Mutating a minibinder against a Coniochaeta peptidase A4 protein

The target was the peptidase A4 family-domain-containing protein from Coniochaeta sp. 2T2.1, possibly a single domain of it.

Target sequence: MKFTAILSAAILATTALAVPHPTVRKSSHHRRTLGARNEQSDDWAGGVTQAGEGETFNNVAGTFKIPDVGDDEDAAGAVTIWVGVDGWSNQDPVVQAGVDIVRDDDGDVTYKAWTEWTPDPPSYIGEGDFAFTAGDTIKVEVHVEPGSTSGQAIFTNGDESYTADFSGSAGARGHEVEWIVERIRGVEDTPDTGNLLDFGTIDITDTSVAPVIAVDMKNAQGGLGATTALDGNKVTVTWQSG

Starting binder sequence: RLSMNPAERQREEIDEFFGANPELGELKEAVLKYLEALRTLDTESPEYQEISQELKEVIHKNYPALREAAER

Backbone model:
């Protein structure tokens, strides 16, 4: 299916629409090999846990420090960091919440929290409702019952907290949860190349359940743009120069 | 050979998808309006938020047809 990818490519150029890698499922995919090798995705790095037979998830949470991506003369780009329910094994919905970090052509860096129920576009949370910047440690939660078309995201920065209600067209399934660092593709005011900001290393800690599947992000040169290590209730995602 | 920039590629993909699914014409119009809003408006502005909400409503209205088209 291409609509979510089309909408994601258009919307992710300005926002964090997390669509699980439908392009990774094409005929060029290699079989997944058990053992030391991570799964690979065009746009995702992070951890995934799927529900066992007859089980479902109704929440996901993770805590991370907002990376400092600098504001120097390096190329414009973006990165998004989020937690979600569903979307690894299906196109929609992905019930997700997180933050965007965008450096524009002038070198200015902006930070925006958001919720998204794919394939709907994201809903942005204004600074007056939830403020954060580089160096802050935030917690993001998504709460949704299987079958529901509505749920809540909760953003916490120290002693400040904001709850966002959100909804969509398709009912949540509760089949997996994930903790993702994602490449946002370019927008008119940022590079058209989908440049992944050098975020260094992001630790997503205190994960609501232990991640099981590690996912690395590919780059255009046949290497990796970001790599993932799992350790108990922690996902570590590391930016890689190509 | 000429390289197509992401905005031109994006528009070509939109035209291809909706050309193959003409019953989704209302959705195509809402998507194009939303993309223009992304290029021209502040995402915190009331104007952007109204257009984003309109797209959500059109997606909801067309979701059965959209899901069926996606499964083809």
């Amino acid at each position: 299916m291409k609509f979510t990818a089309i909408l994601s490519a258009a919307i992710l150029a300005t926002t964090a629409l997390a669509v699980p890698h439908p392009t990774v499922r094409k005929s060029s995919h290699h079989r997944r090999t058990l053992g030391a090798r991570n799964e690979q995705s065009d746009d995702w790095a992070g951890g995934v846990t799927q529900a066992g037979e007859g089980e479902t998830f109704n929440n996901v949470a993770g805590t991370f420090k907002i990376p400092d991506v600098g504001d120097d003369e390096d190329a414009a780009g973006a990165v998004t960091i989020w937690v979600g329910v569903d979307g690894w094994s299906n196109q929609d919905p992905v019930v997700q919440a997180g933050v965007d970090i965008v450096r524009d052509d002038d070198g200015d860096v902006t930070y925006k929290a958001w919720t998204e129920w794919t394939p709907d576009p994201p809903s942005y949370i204004g600074e007056g409702d939830f403020a954060f910047t580089a160096g802050d440690t935030i917690k993001v939660e998504v709460h949704v019952e299987p079958g529901s078309t509505s749920g809540q995201a909760i953003f916490t920065n120290g002693d400040e907290s904001y709850t966002a209600d959100f909804s969509g067209s398709a009912g949540a399934r509760g089949h997996e949860v994930e903790w993702i660092v994602e490449r946002i593709r370019g927008v008119e005011d940022t590079p058209d190349t989908g440049n992944l900001l050098d975020f260094g290393t992001i630790d997503i800690t205190d994960t609501s359940v232990a991640p099981v599947i590690a996912v690395d992000m590919k780059n255009a040169q046949g290497g990796l743009g970001a790599t993932t290590a799992l350790d108990g209730n922690k996902v570590t995602v590391t930016w890689q120069s190509g | 050979r000429l390289s197509m920039n992401p905005a031109e590629r994006q528009r070509e993909e939109i035209d291809e998808f909706f050309g193959a699914n003409p019953e989704l014409g209302e959705l195509k119009e809402a998507v194009l309006k939303y993309l223009e809003a992304l290029r021209t408006l502040d995402t915190e502005s009331p104007e952007y938020q109204e257009i984003s909400q309109e797209l959500k409503e059109v997606i909801h209205k067309n979701y059965p047809a959209l899901r069926e088209a996606a499964e083809r």

All structures and binding changes described here were computational predictions, not experimental observations.

Round 1. The starting binder, the first template, received Pro6Leu + Leu27Met + Glu44Lys. Loop residue Pro6 had rested on target Asp192, Leu27 in helix 2 lay against target Phe3, and loop residue Glu44 grazed target Gly126 and Glu127. Predicted affinity was far lower, and the template was kept. The variant could not be placed reliably on the target, so no single mutation could be blamed.

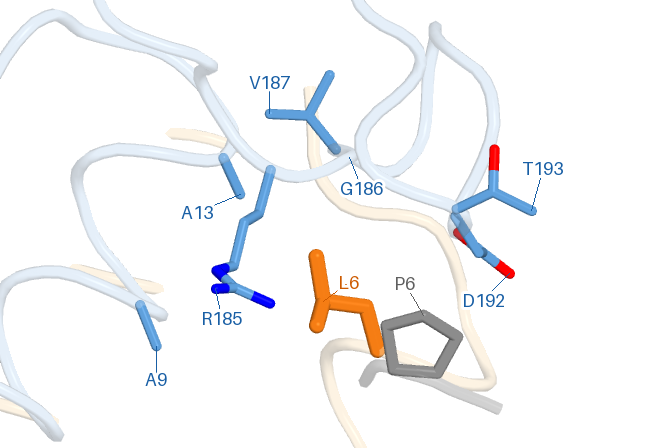
Pro6Leu overlaid on the template's pose near target Arg185, Val187 and Asp192, with the old side chain gray, the new one orange and target residues blue. Dashes in these pictures mark polar contacts in a single prediction; a bond that most other predictions lack is treated as absent in the text.

Round 2. Leu35Arg + Arg39Lys + Ile59Phe altered helices 2 and 3. Leu35 had contacted target Ala10, Arg39 had no regular partner, and Ile59 sat against target Pro119. The variant was predicted to bind much more weakly and was dropped. Its position was uncertain. A phenyl ring may have been too bulky beside target Pro119, though that mutation was not tested alone.

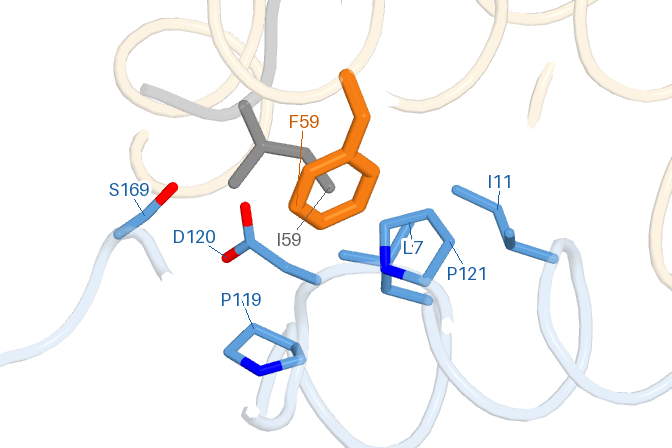
Ile59Phe near target Pro119, Asp120 and Pro121.

Round 3. In Asn5Gln + Leu38Lys, loop residue Asn5 had only brushed target Asp192, while Leu38 in helix 2 leaned on target Ile11. The pair was predicted to improve binding and became the template. Lys38 hydrogen-bonded to target Tyr124, and Gln5 had no lasting contact. The binder shifted, its Leu27 and Tyr34 releasing target Phe3 and Ile11. Lysine's long, amine-tipped chain may have favored a position less reliant on the target's hydrophobic N-terminal segment.

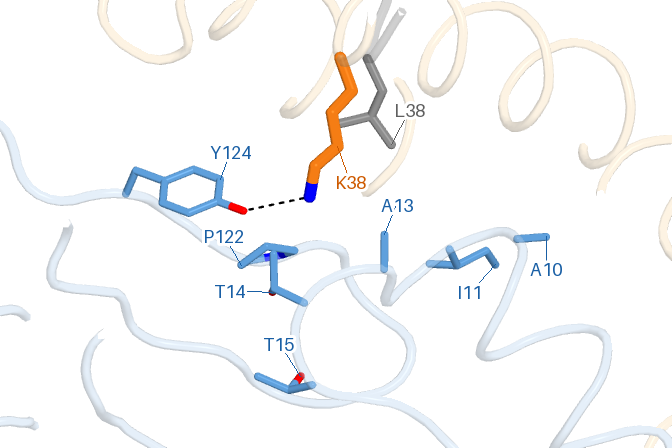
Leu38Lys near target Ile11, Pro122 and Tyr124.

Round 4. Leu55Phe + Ala69Leu + Ala70Leu enlarged side chains in helix 3. Leu55 had lain against target Pro121, Ala69 had no regular partner, and Ala70 skimmed target Phe3. This design was far inferior by the score and was discarded. No dependable complex emerged. Crowding at target Pro121 was one possible cause, inseparable from the added bulk at the helix end.

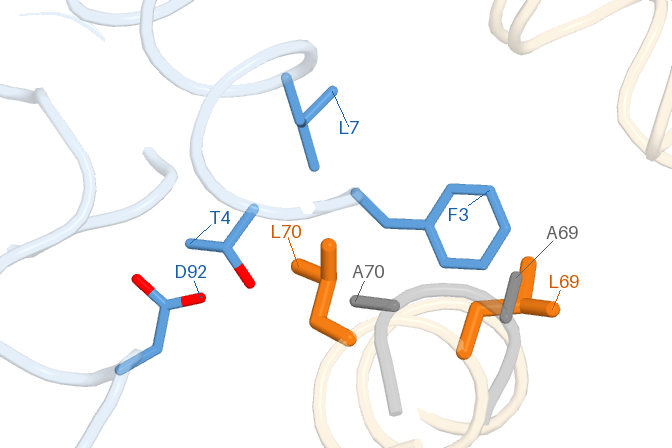
Ala69Leu and Ala70Leu overlaid on the template's pose near target Phe3, Thr4, Leu7 and Asp92.

Round 5. Next came Ile14Val + Thr43Ile + Ala69Met. Ile14 in helix 1 had touched target Ala10, loop residue Thr43 hydrogen-bonded to target Lys112 and rested on target Tyr124, and Ala69 was free of steady contacts. The result was expected to be a much weaker binder, so the template stood. No clear binding arrangement was found. Isoleucine lacks threonine's hydroxyl, and losing that hydrogen bond may have contributed.

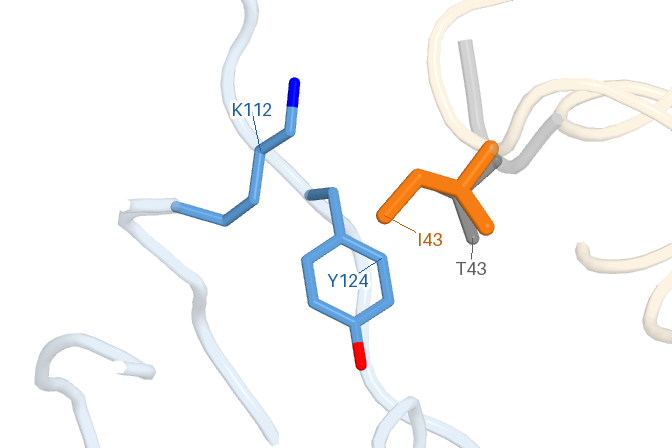
Thr43Ile beside target Lys112 and Tyr124.

Round 6. Gln5Asp + Pro6Ile + Arg72Lys changed the binder's terminal loops. Of the old residues, only Pro6 had a consistent partner, target Asp192. The set was predicted to impair binding severely and was rejected. The variant had no trustworthy placement. A new carboxylate at position 5 might have been repelled by the acidic target loop around Asp192, but no structure supported this.

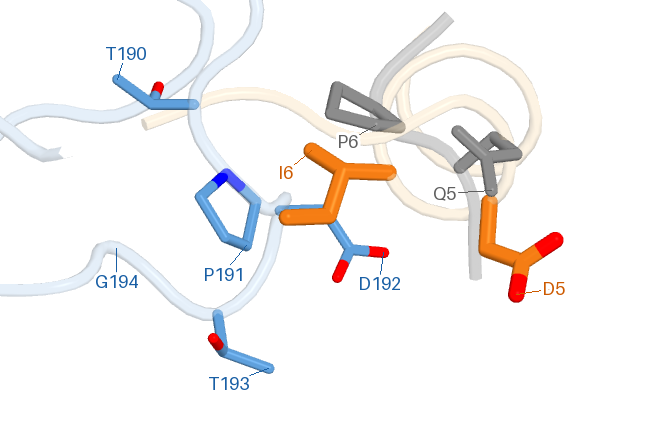
Gln5Asp and Pro6Ile overlaid on the template's pose near target Pro191, Asp192 and Thr193.

Round 7. Tyr48Trp + Ser52Thr + Tyr63Asp ran along helix 3. Tyr48 had contacted target Tyr124, Ser52 grazed target Pro121 and Pro122, and Tyr63 covered target Pro119, Ser169 and Ala170. Predicted affinity was much lower, leaving the template in place. The model could not settle on a complex. Replacing a broad ring with a short, charged aspartate plausibly uncovered that largely nonpolar patch, although the other mutations could also have mattered.

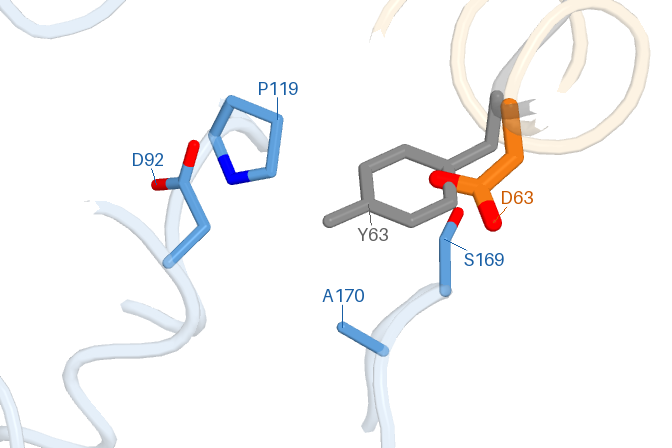
Tyr63Asp overlaid on the template's pose near target Asp92, Pro119, Ser169 and Ala170.

Round 8. Ala7Tyr was made alone, at a position in the N-terminal loop with no steady target contact. The variant was superior by the score and became the template. The binder moved, yet Tyr7 found no regular partner either. The gain belonged to this mutation, but the contacts did not explain it.

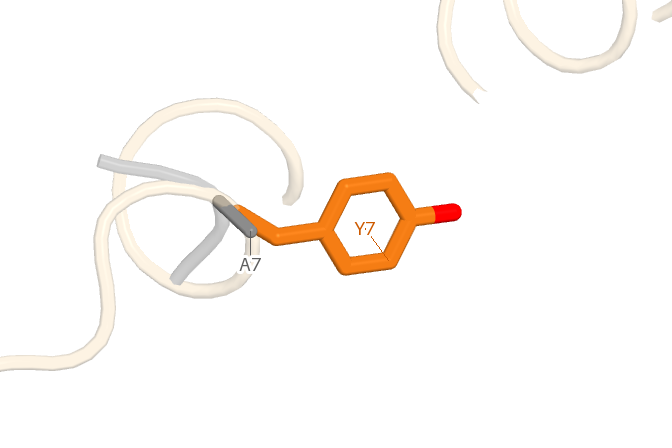
Ala7Tyr, with no target residue close enough to be drawn.

Round 9. The mutations were Pro6His + His60Tyr + Ala70Val. Pro6 had rested on target Asp192, His60 in helix 3 hydrogen-bonded to target Ser169, and Ala70 brushed target Phe3. The design was predicted to bind far more weakly and was set aside. Its placement was unreliable. The longer tyrosine may have been unable to reproduce histidine's hydrogen bond, though its effect was not isolated.

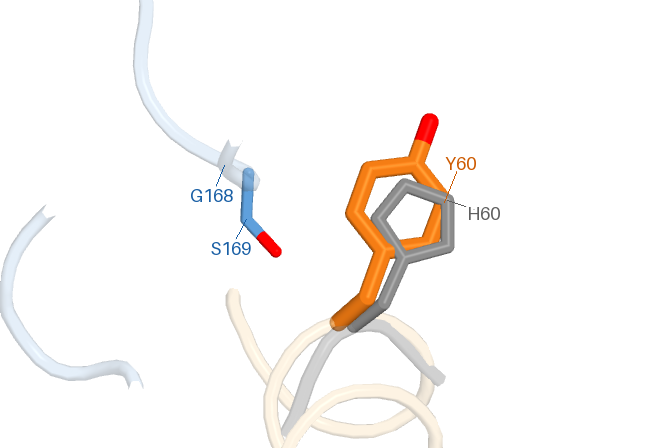
His60Tyr overlaid on the template's pose near target Gly168 and Ser169.

Round 10. In Val31Ile + Glu44His + Ala70Val, Val31 in helix 2 had grazed target Ala10, Glu44 lay on target Gly126, and Ala70 skimmed target Phe3. The variant was inferior by the score and was not kept. Ile31 met target Ile11, Val70 brushed target Thr4, and His44 contacted target Lys112 and Gly126 while hydrogen-bonding to the backbone of target Ile125. In the shifted complex, binder Lys38 and Arg39 formed backbone hydrogen bonds with target Glu188 and Asp189, but binder Asp42 approached target Glu188. That repulsion, or losing a negative charge near target Lys112, may have outweighed the additions.

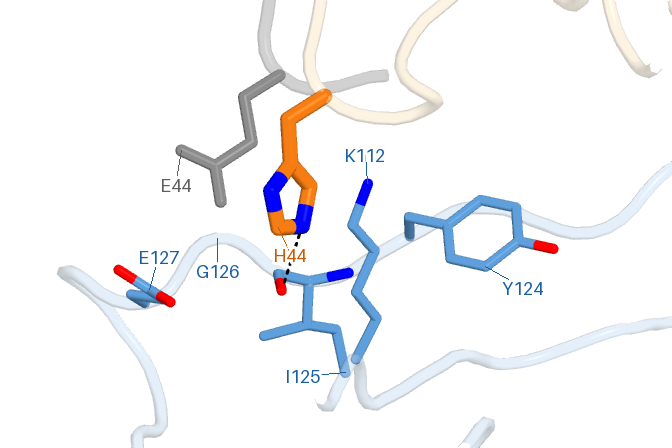
Glu44His near target Lys112, Ile125 and Gly126.

Round 11. Pro6Leu + Glu12Lys + Lys38Phe followed. Pro6 had contacted target Asp192, Glu12 in helix 1 had no regular partner, and Lys38 by now made only glancing contacts, including target Tyr124, Gly186 and Glu188. Predicted affinity was essentially unchanged, and the template was retained. With the binder repositioned, Leu6 met target Gly186 and Phe38 lay against target Phe3 and Tyr124, while Lys12 stayed free. New nonpolar contacts may simply have offset those given up. Pro6Leu, also present in round 1, was evidently tolerable in this setting.

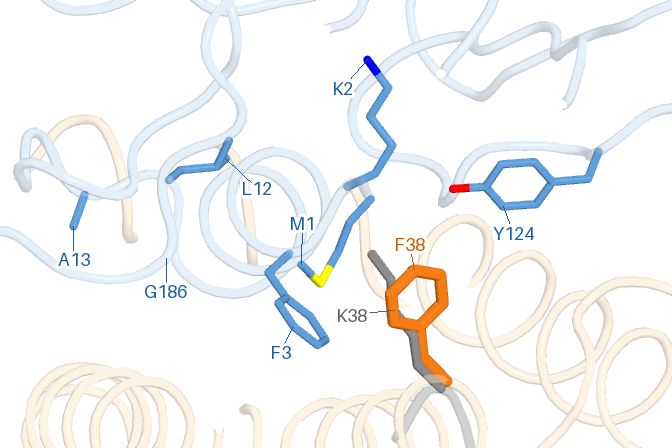
Lys38Phe near target Phe3, Tyr124 and Gly186.

Round 12. In Arg39Glu + Tyr48Glu + Arg67Lys, Arg39 had brushed target Glu188, Tyr48 rested on target Tyr124, and Arg67 in helix 3 formed a salt bridge with target Asp92. The combination was predicted to impair binding and was dropped. The binder shifted, and none of the new residues held a steady contact. Likely costs were the lost aromatic contact, an acid introduced near target Glu188, and lysine's failure to replace the longer arginine in the salt bridge.

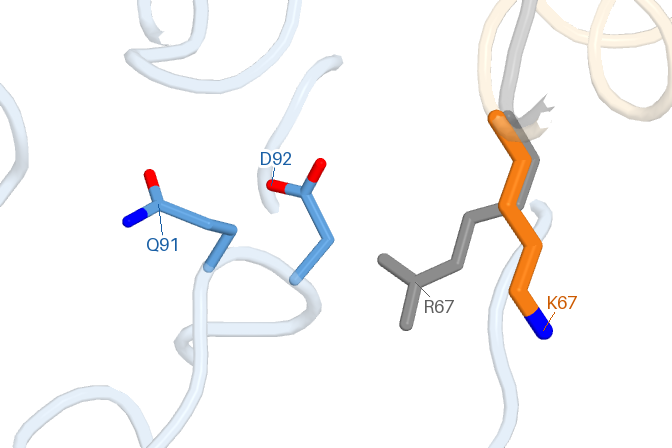
Arg67Lys near target Gln91 and Asp92.

Round 13. Glu8Leu + Gln10Lys + Tyr63Phe changed the N-terminal loop and helix 3. Glu8 had lacked a partner, Gln10 hydrogen-bonded to the backbone of target Ala9, and Tyr63 covered target Pro119, Ser169 and Ala170. This design was expected to be a stronger binder and became the template. Leu8 settled on target Gly186 and Glu188, Lys10 grazed target Glu188, and Phe63 kept the same partners without a hydroxyl. As the binder moved, its Pro6 left target Asp192, and its Tyr7 reached target Arg183 and Gly194 and hydrogen-bonded to the backbone of target Ala220. Removing an acid and adding a base probably suited this acidic region.

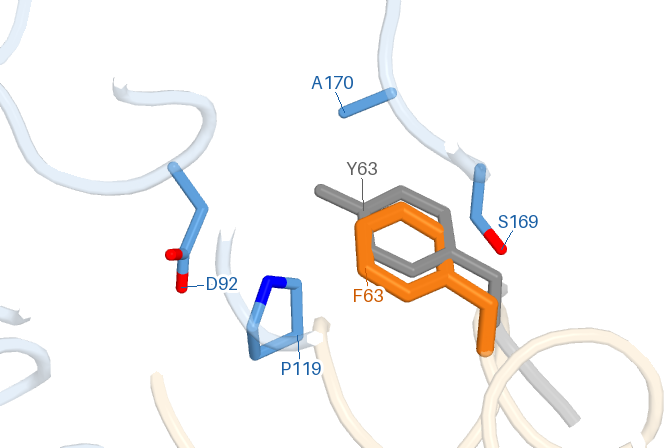
Tyr63Phe near target Pro119, Ser169 and Ala170.

Round 14. In Arg1Glu + Tyr48Phe + Leu55Val, the terminal Arg1 had no steady contact, while Tyr48 and Leu55 lay against target Tyr124 and Pro121, respectively. Predicted affinity was lower, so the template stayed. Glu1 remained free, and Phe48 and Val55 kept the old partners. Binder Pro6 gained a backbone hydrogen bond to target Arg185, and binder Val31 met target Ile11. The contacts did not explain the decline; added negative charge or a looser fit of the smaller side chains were possibilities.

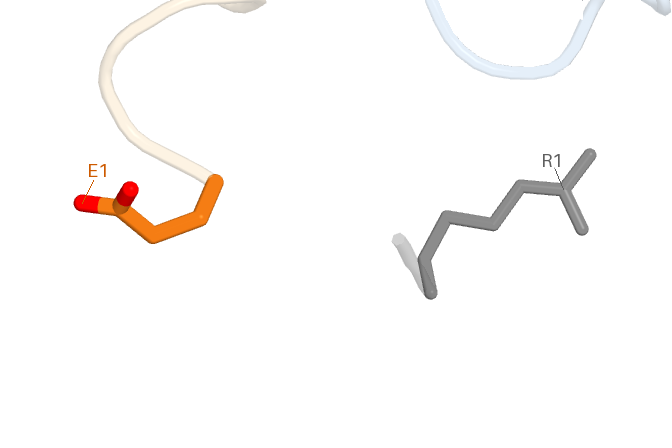
Arg1Glu with the old binder laid onto the new pose, and no target residue close enough to be drawn.

Round 15. Leu35Arg + Arg39Lys + Ala65Lys came next. Leu35 now contacted target Val187, Arg39 lay on target Pro191, and Ala65 in helix 3 had no regular partner. The variant was predicted to bind more tightly and became the template. Arg35 kept the contact with target Val187 and added a salt bridge to target Glu188, Lys39 also met target Val187, and Lys65 stayed free. The binder shifted: its Met4 and Gln5 reached target Pro119, Gln5 hydrogen-bonded to target Glu116, and Tyr7 lost its round 13 contacts. Arginine probably suited the site by combining a nonpolar stem with a charged tip. The same helix 2 mutations had appeared in round 2, suggesting that Ile59Phe or the earlier template accounted for that loss.

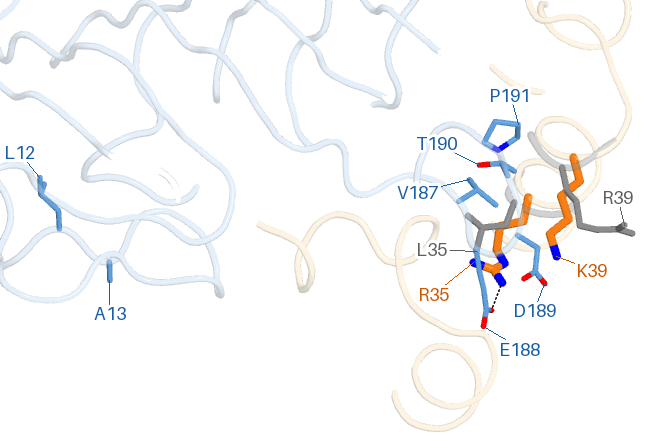
Leu35Arg and Arg39Lys near target Val187, Glu188 and Pro191.

Round 16. Leu2Ala + Ser3Thr + Arg9Trp all lay in the N-terminal loop. Leu2 had grazed target Arg185, Ser3 had no steady contact, and Arg9 brushed target Glu188. The set was predicted to improve binding and was adopted. Ala2 skimmed target Lys2 and Gln91, Thr3 brushed target Lys2, and Trp9 only grazed target Glu188. Such light contacts did not explain the gain, which may have come from the accompanying shift in the binder's position.

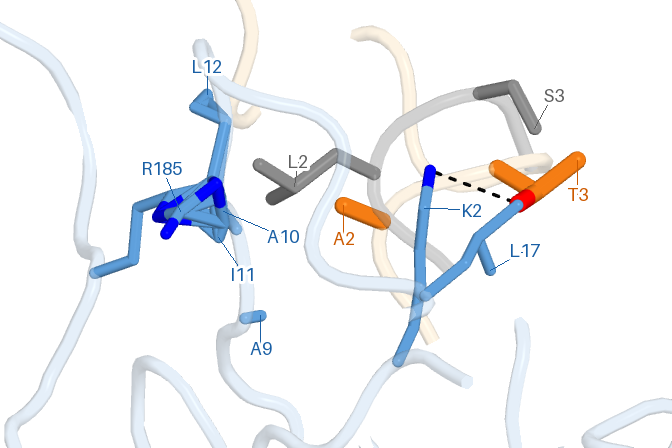
Leu2Ala and Ser3Thr near target Lys2, Ala9 and Arg185.

The round 16 design was the best overall, combining the mutations of rounds 3, 8, 13, 15 and 16. It was far superior to the starting binder by the score, and its interface was predicted with confidence.

Final binder sequence: RATMQPYLWKREEIDEFFGANPELGELKEAVLKYREAKKTLDTESPEYQEISQELKEVIHKNFPKLREAAER

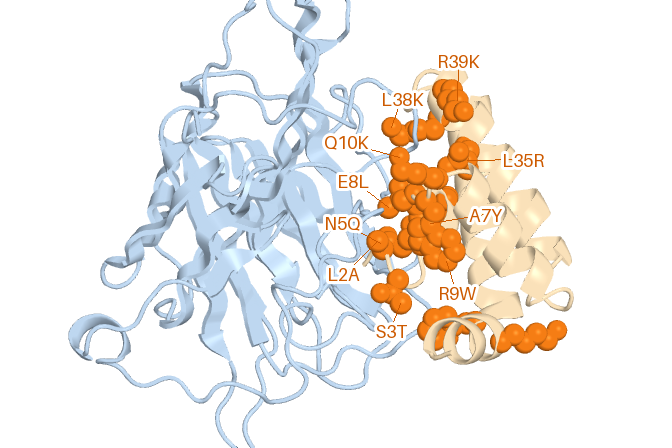
The whole final complex, with the target pale blue, the binder pale orange and side chains differing from the start as orange spheres.

The predictions favored nonpolar cover for the target's Pro119 to Tyr124 loop. Binder Met4, Ile59 and Phe63 lay on target Pro119, binder Tyr7, Tyr34 and Leu55 on target Pro121, and binder Thr43 and Tyr48 on target Tyr124. Position 63 accepted either tyrosine or phenylalanine. Around this core, hydrogen bonds joined binder Gln5, Lys56 and His60 to target Glu116, Ser123 and Ser169, respectively, and binder Tyr7 to the backbone of target Pro119 and Asp120.

At the target's acidic Gly186 to Asp192 loop, the predictions favored leucine at binder position 8 and long basic side chains at 35, 38 and 39, all contacting target Val187. Binder Arg35 paired with target Glu188, and binder Lys38 with target Asp192. Further salt bridges linked binder Arg1 to target Asp43 and Glu182, binder Arg67 to target Asp92 (despite nearby target Arg173), and binder Glu44 to target Lys112. The early packing against the target's hydrophobic N-terminal segment appeared dispensable.

The predictions disfavored sets that put acids at binder positions 1, 5, 39, 48 or 63, resized Leu55 or Ile59, or replaced Thr43, Glu44, Tyr48, His60 or Arg67. Each of those changes came with others, so these cautions remained inferences.